Client: The target is methylated-DNA--[protein]-cysteine S-methyltransferase from Bullifex, possibly a single domain of it: MTTSISTIVGELFISGDESFITEVTLEKKELTGSNPLLDSAKSQLSEYFDGTRKVFDLPLDLSKLTSFQKKVLQCCAKIPYGETLTYKDIALLIGNPRASRAVGNALHNNPIMIIIPCHRVLAKHSDGGFAFGLEVKSKLLKLESGQK

The starting minibinder is: EEEEEEEEEEEEFSPEEIIRILRIVANIELDFDEEERDNIAELQAKRFNVDPEWAKEMLRRFVKKFEEEAAQQ

The two are predicted to dock like this:
Amino acid sequence: MTTSISTIVGELFISGDESFITEVTLEKKELTGSNPLLDSAKSQLSEYFDGTRKVFDLPLDLSKLTSFQKKVLQCCAKIPYGETLTYKDIALLIGNPRASRAVGNALHNNPIMIIIPCHRVLAKHSDGGFAFGLEVKSKLLKLESGQK
Amino acid sequence: EEEEEEEEEEEEFSPEEIIRILRIVANIELDFDEEERDNIAELQAKRFNVDPEWAKEMLRRFVKKFEEEAAQQ
């Protein structure tokens, strides 16, 4: 099922089943309906954009990801609200110090944006890349910096 | 345009930035075993151009602090 919310970065599409969230994206999707879990995800994401939520409590389905991508996204998910790390930091944390480019690719393909906060990973001298453009990344980072 | 991110160039970090990164890293490493933490600390110390034993000790202190905070919840 897929539902959506309107946010400062655009219409955010949220997909899942009754047990797990499977996708959060700015890529346009057909709306097919909601369920209690998707309603909870909409509420928590709305609170995040209002600046009142810093931690998500939602079950995520990462079972379709490769082992490498899962390790990257699980480390990424632990970056605290308002903090950032670099691609090199993630590469070191997963035990592959030379994998910064592969880390970037894994983050680019993050199926569950914001809840898995790939926007919190930067290059050393820039904001780096982002699947939905640097303007979106900058808005998310600015939102989080205003909340400490 | 083109990114200037060279492979393996030496990065410059302020002392405050090093502490900030180590604190975040320690929070992420709460569920790692001690050998993994030490190996990562050595890699971070090389990156920061600091004493590896200092980096290990800093991470151990942060991990201990976070474990104590988690136990009180």

Consultant: Every structure and outcome here reflects how a prediction model sees the interface, and none is a laboratory measurement.

Client: What does E8K do to the starting binder, our first reference?

Consultant: Glu8, in the binder's first helix, has no lasting contact with the target. Reversing its charge is predicted to leave binding about the same. Lys8 finds no partner either, so the reference stays.

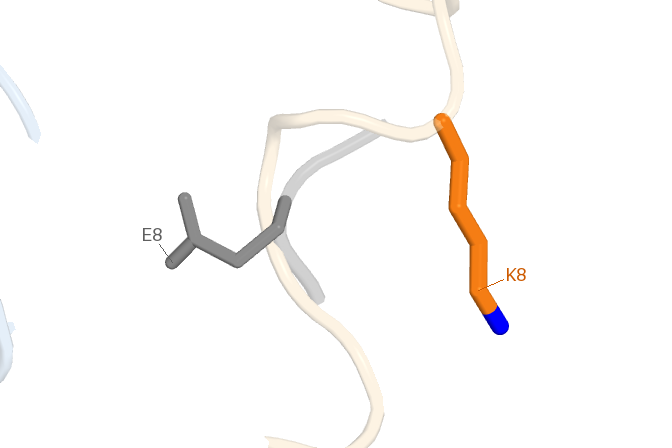
E8K, with the old side chain gray and the new one orange; no target residue, blue in these close-ups, is near enough to appear. Each close-up shows one of several predicted models, with close polar atoms joined by dashes; a bond that most other predictions lack is treated as absent in the text.

Client: And E9W, next door?

Consultant: Glu9 only grazes the target's Lys124 and His125. By the model, this design is about as likely to bind as the reference. Trp9 makes no consistent contact, so its large ring apparently finds no surface to cover.

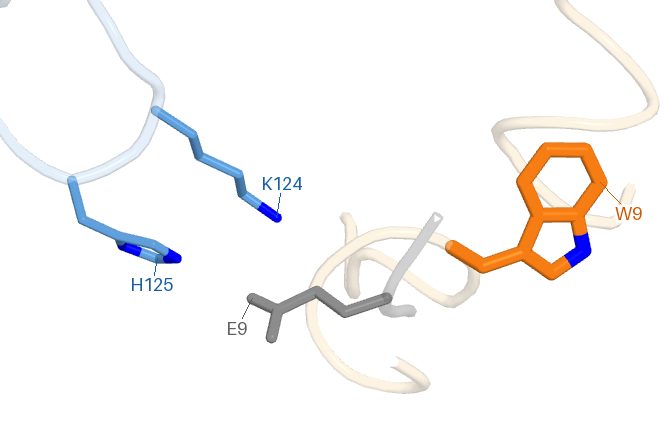
E9W beside the target's Lys124 and His125.

Client: What about E5S?

Consultant: Glu5, also in the first helix, does not engage the target. The edit is predicted neither to stabilize nor to destabilize the complex. The small, neutral Ser5 is just as uninvolved.

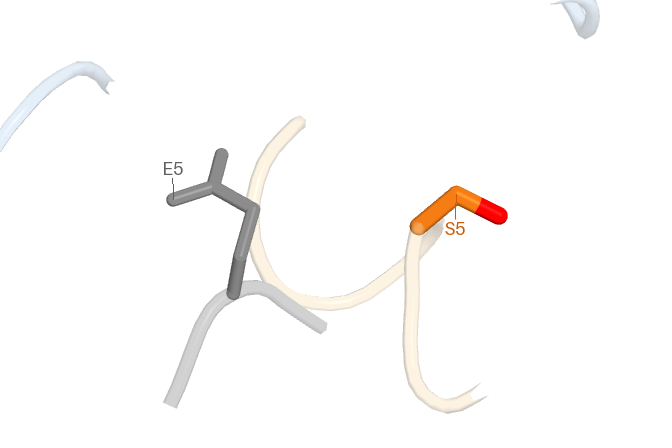
E5S, with no target residue close enough to draw.

Client: How does E5R/E9G/E11V/L43Y fare?

Consultant: Glu5 is free of the target, Glu9 brushes its Lys124 and His125, and Glu11, in a loop, brushes that same lysine. Leu43, in the binder's third helix, rests against the target's Leu92 and Pro97. This design is far less likely to bind, by the model, which can no longer place it reliably. A bulky tyrosine may fit poorly where leucine sat, or glycine may loosen the first helix, but the edits come together and none can be singled out. All are dropped.

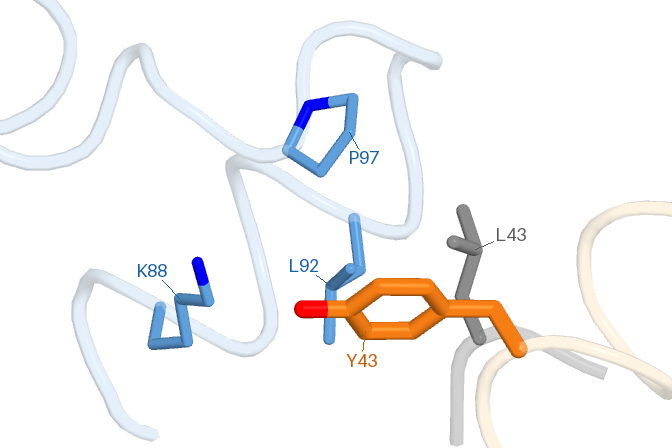
L43Y with the target's Lys88, Leu92 and Pro97.

Client: What happens with E5Y?

Consultant: Glu5 again has no contact to give up. Predicted binding is essentially unchanged. The binder shifts on the target, yet Tyr5 gains no lasting partner. As with serine, the side chain here seems to matter little.

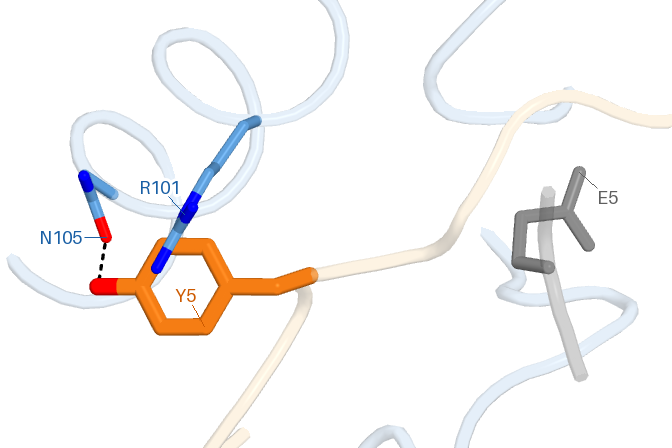
E5Y near the target's Arg101 and Asn105.

Client: What does I24T do?

Consultant: Ile24, in the binder's second helix, lies against the target's Glu83 and Leu85. The edit is predicted to destabilize the complex severely, and no dependable binding arrangement emerges. Threonine keeps the branched shape but brings a hydroxyl. The likely trouble is burying that polar group against a leucine, where it would shed water without a good hydrogen bond in return. The reference keeps Ile24.

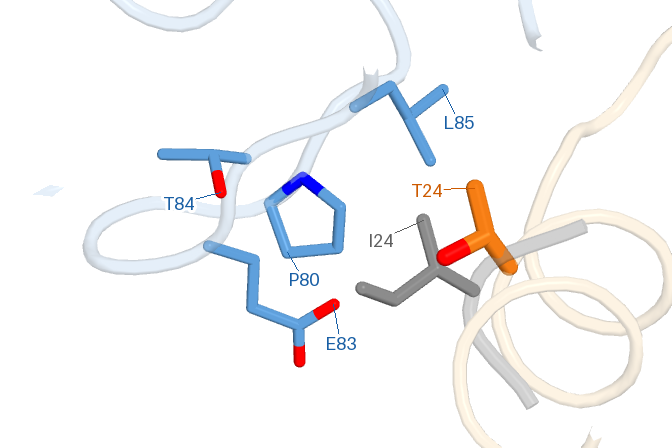
I24T with the target's Pro80, Glu83, Thr84 and Leu85.

Client: And E1S/E29V?

Consultant: Glu1, at the binder's tip, has no target partner, while Glu29, in the second helix, leans on the target's Leu93. The pair is predicted to strengthen binding and becomes the reference. Ser1 stays uninvolved, and Val29 only skims Leu93, so added contact does not explain the gain. Removing a charge from beside a hydrophobic residue may help, though neither edit is tried alone.

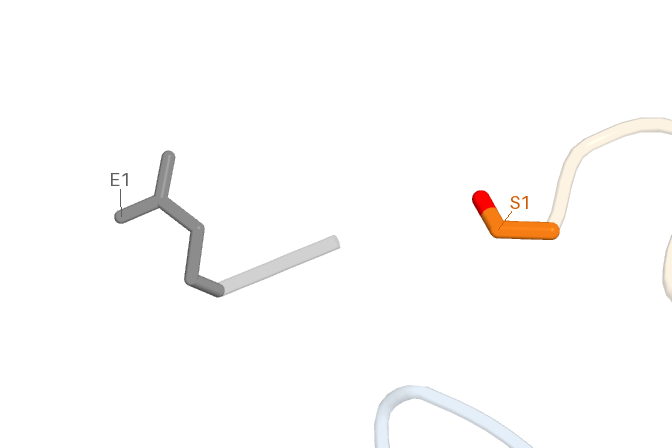
E1S, with no target residue within drawing range.

Client: From that reference, what about F32W?

Consultant: Phe32, in the loop after the second helix, makes glancing contact with the target's Lys78 and Leu93. With tryptophan, the design is more likely to bind, by the model. Trp32 settles against Leu93, probably because its larger ring reaches nonpolar surface that phenylalanine hardly covers. The binder's Ile40 also gains contact with the target's Leu92, while Leu43 loses the target's Pro97. Trp32 is carried forward.

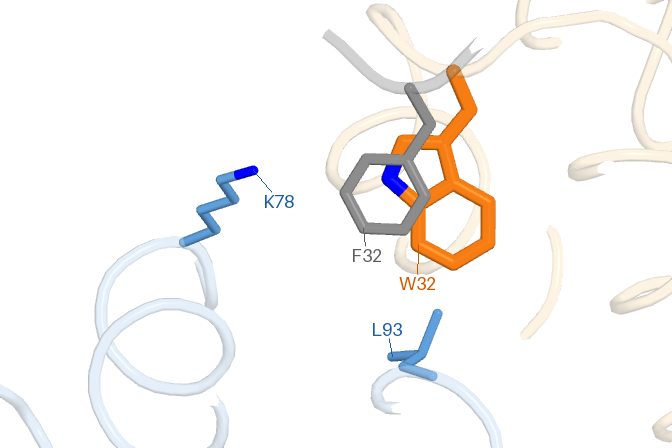
F32W alongside the target's Lys78 and Leu93.

Client: What about I24V?

Consultant: Ile24 still sits against the target's Glu83 and Leu85. Valine is predicted to stabilize the complex and joins the reference. It keeps both contacts, while the binder's Asn27 now meets the target's Pro80 and its Ile28 meets the target's Ile79. A slightly shorter side chain may let the helix nestle closer. Valine and threonine are nearly the same size, so although the surrounding designs differ, their opposite outcomes suggest that this spot needs to stay nonpolar.

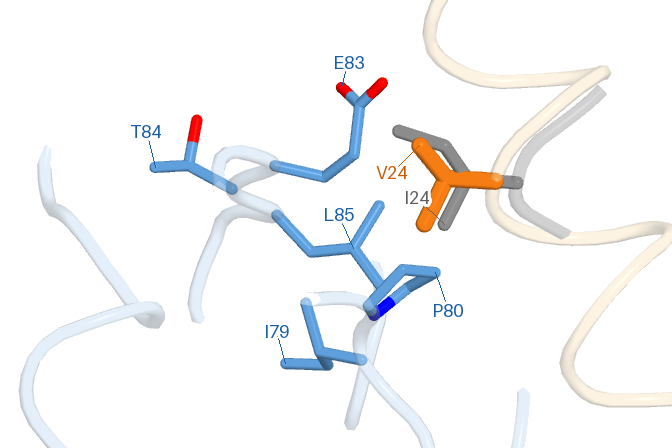
I24V among the target's Ile79, Pro80, Glu83, Thr84 and Leu85.

Client: How about E8D?

Consultant: Glu8 has no regular partner on the target in this reference. Shortening it makes no appreciable difference to predicted binding. Asp8 keeps the charge and likewise engages nothing, so the edit is left behind.

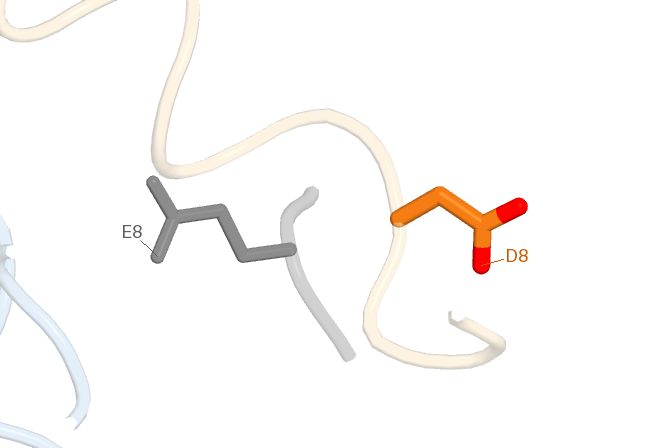
E8D, with no target residue near enough to show.

Client: And Q72R?

Consultant: Gln72, near the end of the binder's fourth helix, is clear of the target. The model finds the design no more or less likely to bind. Arg72 is also clear of it, presumably too distant for its charge to matter.

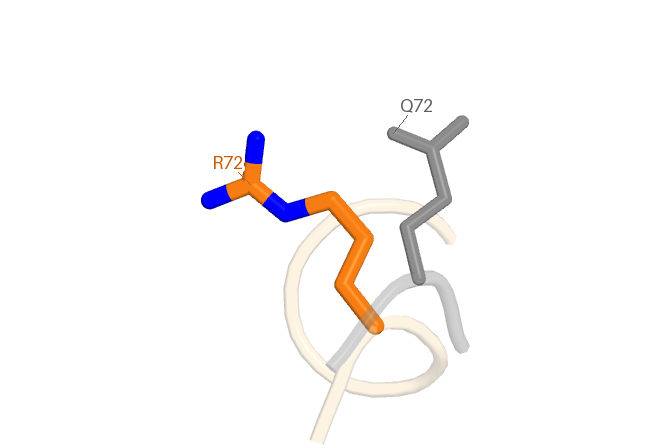
Q72R, with no target residue nearby to draw.

Client: What comes of E12V/I21T/N27H/R61M?

Consultant: Glu12, in a loop, grazes the target's Lys124. In the second helix, Ile21 lightly touches the target's Leu85 and Asp89, and Asn27 rests on its Pro80. Arg61, in the fourth helix, has no target contact. Together the edits are predicted to strengthen binding, and all enter the reference.

Val12 and Thr21 keep the same faint contacts, His27 stays on Pro80, and Met61 remains off the interface. The binder's Glu8 gains a salt bridge to the target's Lys88. A histidine ring may cover proline better than an amide does, but the gain cannot be assigned to any one edit.

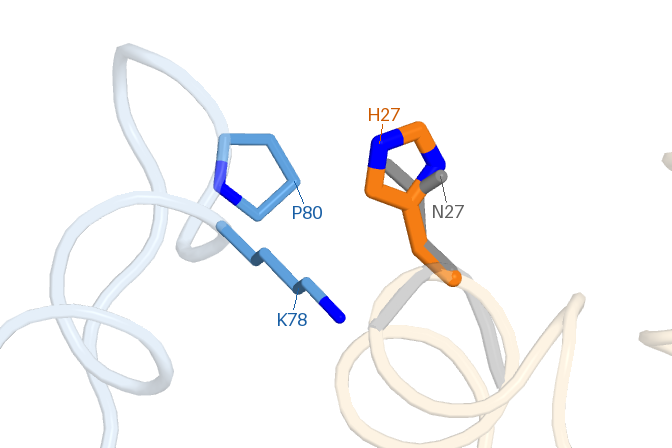
N27H next to the target's Lys78 and Pro80.

Client: What does I28V/N39R do?

Consultant: Ile28, in the second helix, nestles against the target's Lys78, Ile79 and Leu93, while Asn39, in the third, has no target partner. The predicted stability of the complex hardly moves. Val28 keeps those contacts, Arg39 adds none, and the binder's Ile40 loses touch with the target's Leu92. The reference stays.

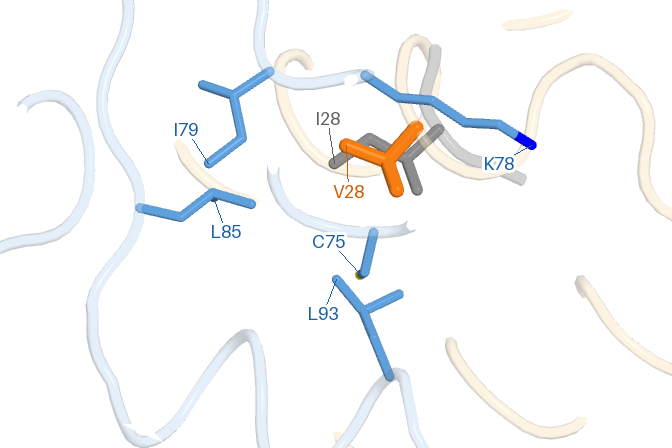
I28V with the target's Cys75, Lys78, Ile79, Leu85 and Leu93.

Client: And I28V alone?

Consultant: Ile28 starts from those same contacts, and the design is again about as likely to bind, by the model. Val28 still reaches the target's Lys78, Ile79 and Leu93. Either branched hydrophobic residue seems adequate, but trimming brings none of the benefit seen at position 24, and Ile28 remains.

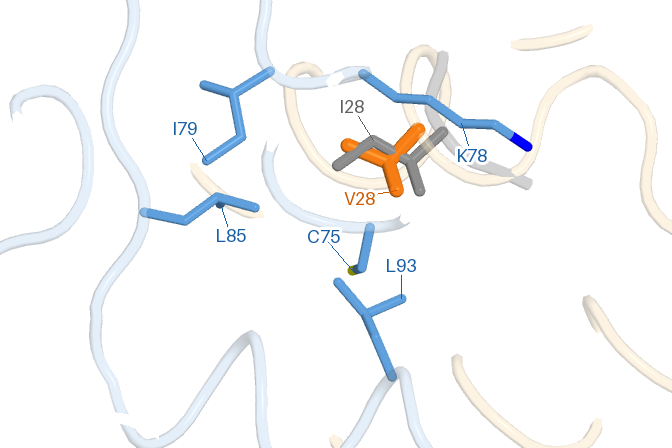
I28V as a single edit, amid the target's Cys75, Lys78, Ile79, Leu85 and Leu93.

Client: What about F66H?

Consultant: Phe66, in the fourth helix, does not engage the target. Binding is predicted to stay much the same. His66 makes no contact either, but the salt bridge from the binder's Glu8 to the target's Lys88 disappears, which suggests that bridge contributes little.

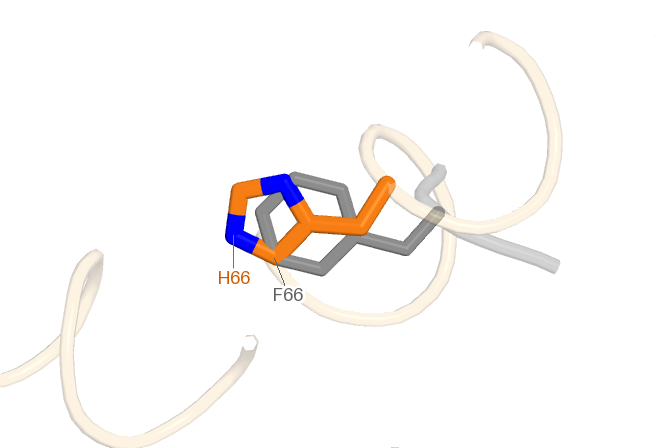
F66H, with no target residue close enough to appear.

Client: How does V12I/R23E/V25L/D31Q turn out?

Consultant: Val12 brushes the target's Lys124, and Val25, in the second helix, skims its Leu85 and Leu93. Arg23, in the same helix, forms a salt bridge with the target's Glu83, and Asp31, in the following loop, forms one with its Lys78. The combination is predicted to weaken binding and is not kept.

The binder shifts, with Ile12 making a backbone hydrogen bond to Lys124 and Leu25 pressing against Leu85 and Leu93. However, Glu23 and Gln31 lose their bridges, and the one from the binder's Glu8 to the target's Lys88 goes too. Placing a negative charge near Glu83 is a plausible cause, though no design isolates it. Extra hydrophobic contact does not guarantee a better prediction.

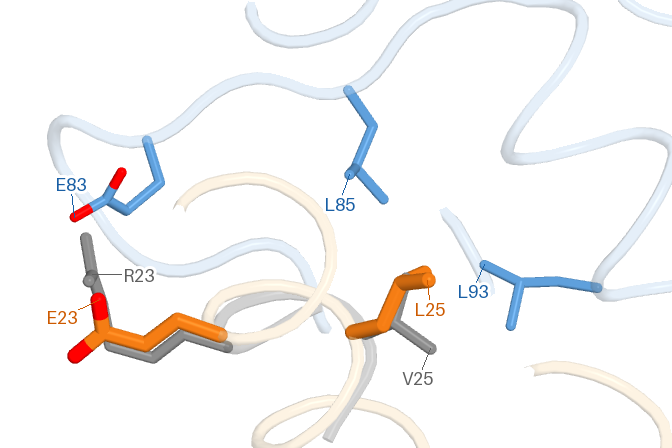
V25L and R23E with the target's Glu83, Leu85 and Leu93.

Client: What about I28V/A45G?

Consultant: Ile28 contacts the target's Lys78, Ile79 and Leu93, and Ala45, in the third helix, has no partner there. The model sees no real change in the likelihood of binding. Val28 now trades Leu93 for the target's Cys75, and Gly45 remains off the interface. Glycine tends to loosen helices, but no penalty is apparent here. The reference stands.

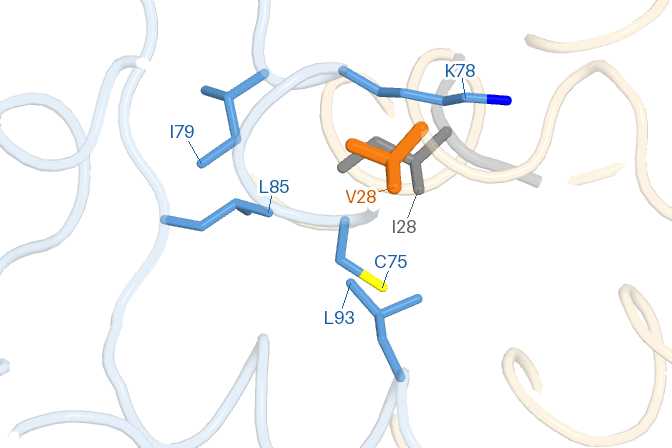
I28V surrounded by the target's Cys75, Lys78, Ile79, Leu85 and Leu93.

Client: And D31Y/R47H?

Consultant: Asp31 pairs with the target's Lys78. Arg47, in the third helix, hydrogen-bonds to the target's Thr86, lies along its Lys88 and forms a salt bridge with its Asp89. The edits are predicted to leave the complex about as stable, and are not adopted.

Tyr31 holds no contact, while His47 rests against the target's Lys88 and Leu92 without the polar links. The binder's Glu8 also loses Lys88, and its Ile40 loses Leu92. The contacts do not readily explain so little change. Exposed salt bridges may be worth little because water competes for them, or the histidine ring may compensate.

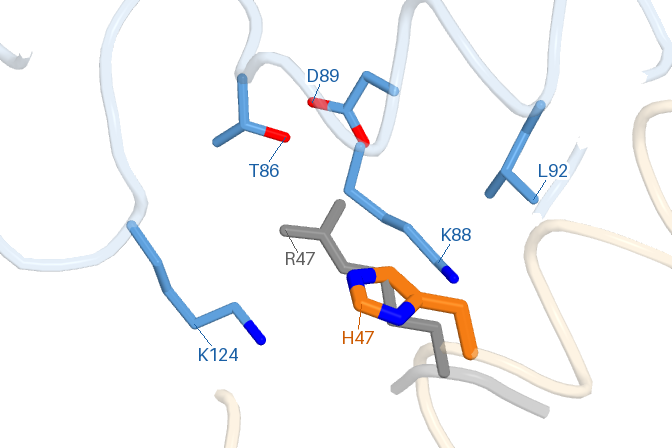
R47H with the target's Thr86, Lys88, Asp89, Leu92 and Lys124.

Client: What does E4W do?

Consultant: Glu4, in the first helix, just reaches the target's Arg98. Predicted binding is about level with the reference. Trp4 finds no lasting partner, and the binder's Glu8 again loses its bridge to the target's Lys88. As at positions 5 and 9, an aromatic ring seems to have nothing to grip.

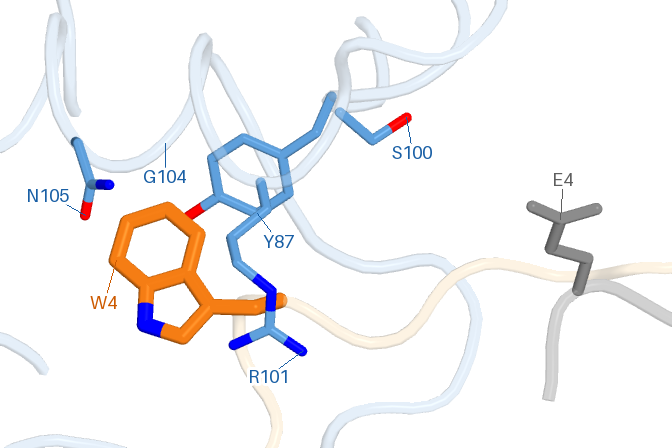
E4W near the target's Tyr87, Ser100, Arg101, Gly104 and Asn105.

Client: Which design is best overall?

Consultant: It is the one carrying E1S/E12V/I21T/I24V/N27H/E29V/F32W/R61M. By the model, it is far more likely to bind than the starting design, and its interface is predicted with confidence.

Its sequence is: SEEEEEEEEEEVFSPEEIIRTLRVVAHIVLDWDEEERDNIAELQAKRFNVDPEWAKEMLRMFVKKFEEEAAQQ

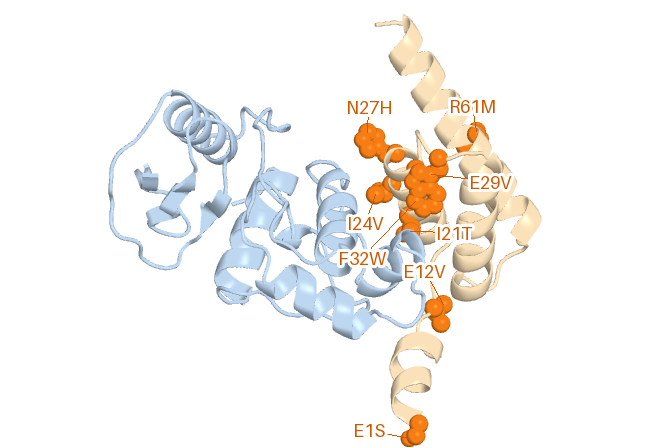
The final complex, with the target pale blue, the binder pale orange and the side chains that differ from the start as orange spheres.

Client: So what does this target want from a binder?

Consultant: The predictions favor nonpolar cover for the target's Ile79, Pro80, Leu85, Leu92 and Leu93, supplied mainly by the binder's second and third helices and the loop between them. The clearest preferences are a small, branched hydrophobic residue at binder position 24, ideally valine, and a large aromatic at 32, where tryptophan reaches Leu93. Position 28 accepts isoleucine or valine. His27 covers Pro80, and Ile40, Leu43 and Gln44 gather around Leu92, though their separate contributions are untested.

Polar contacts surround that patch. The binder's Arg20 hydrogen-bonds to the backbone of the target's Thr84, Arg23 pairs with the target's Glu83, and Glu11, Phe13 and Glu17 meet the target's Lys124. The salt bridges from the binder's Glu8, Asp31 and Arg47 appear dispensable, and single edits in its first and fourth helices offer little.

Above all, the predictions argue against a polar side chain such as threonine at binder position 24. More tentatively, since these edits appear only in combinations, they discourage an acid at 23 and a bulky aromatic at 43.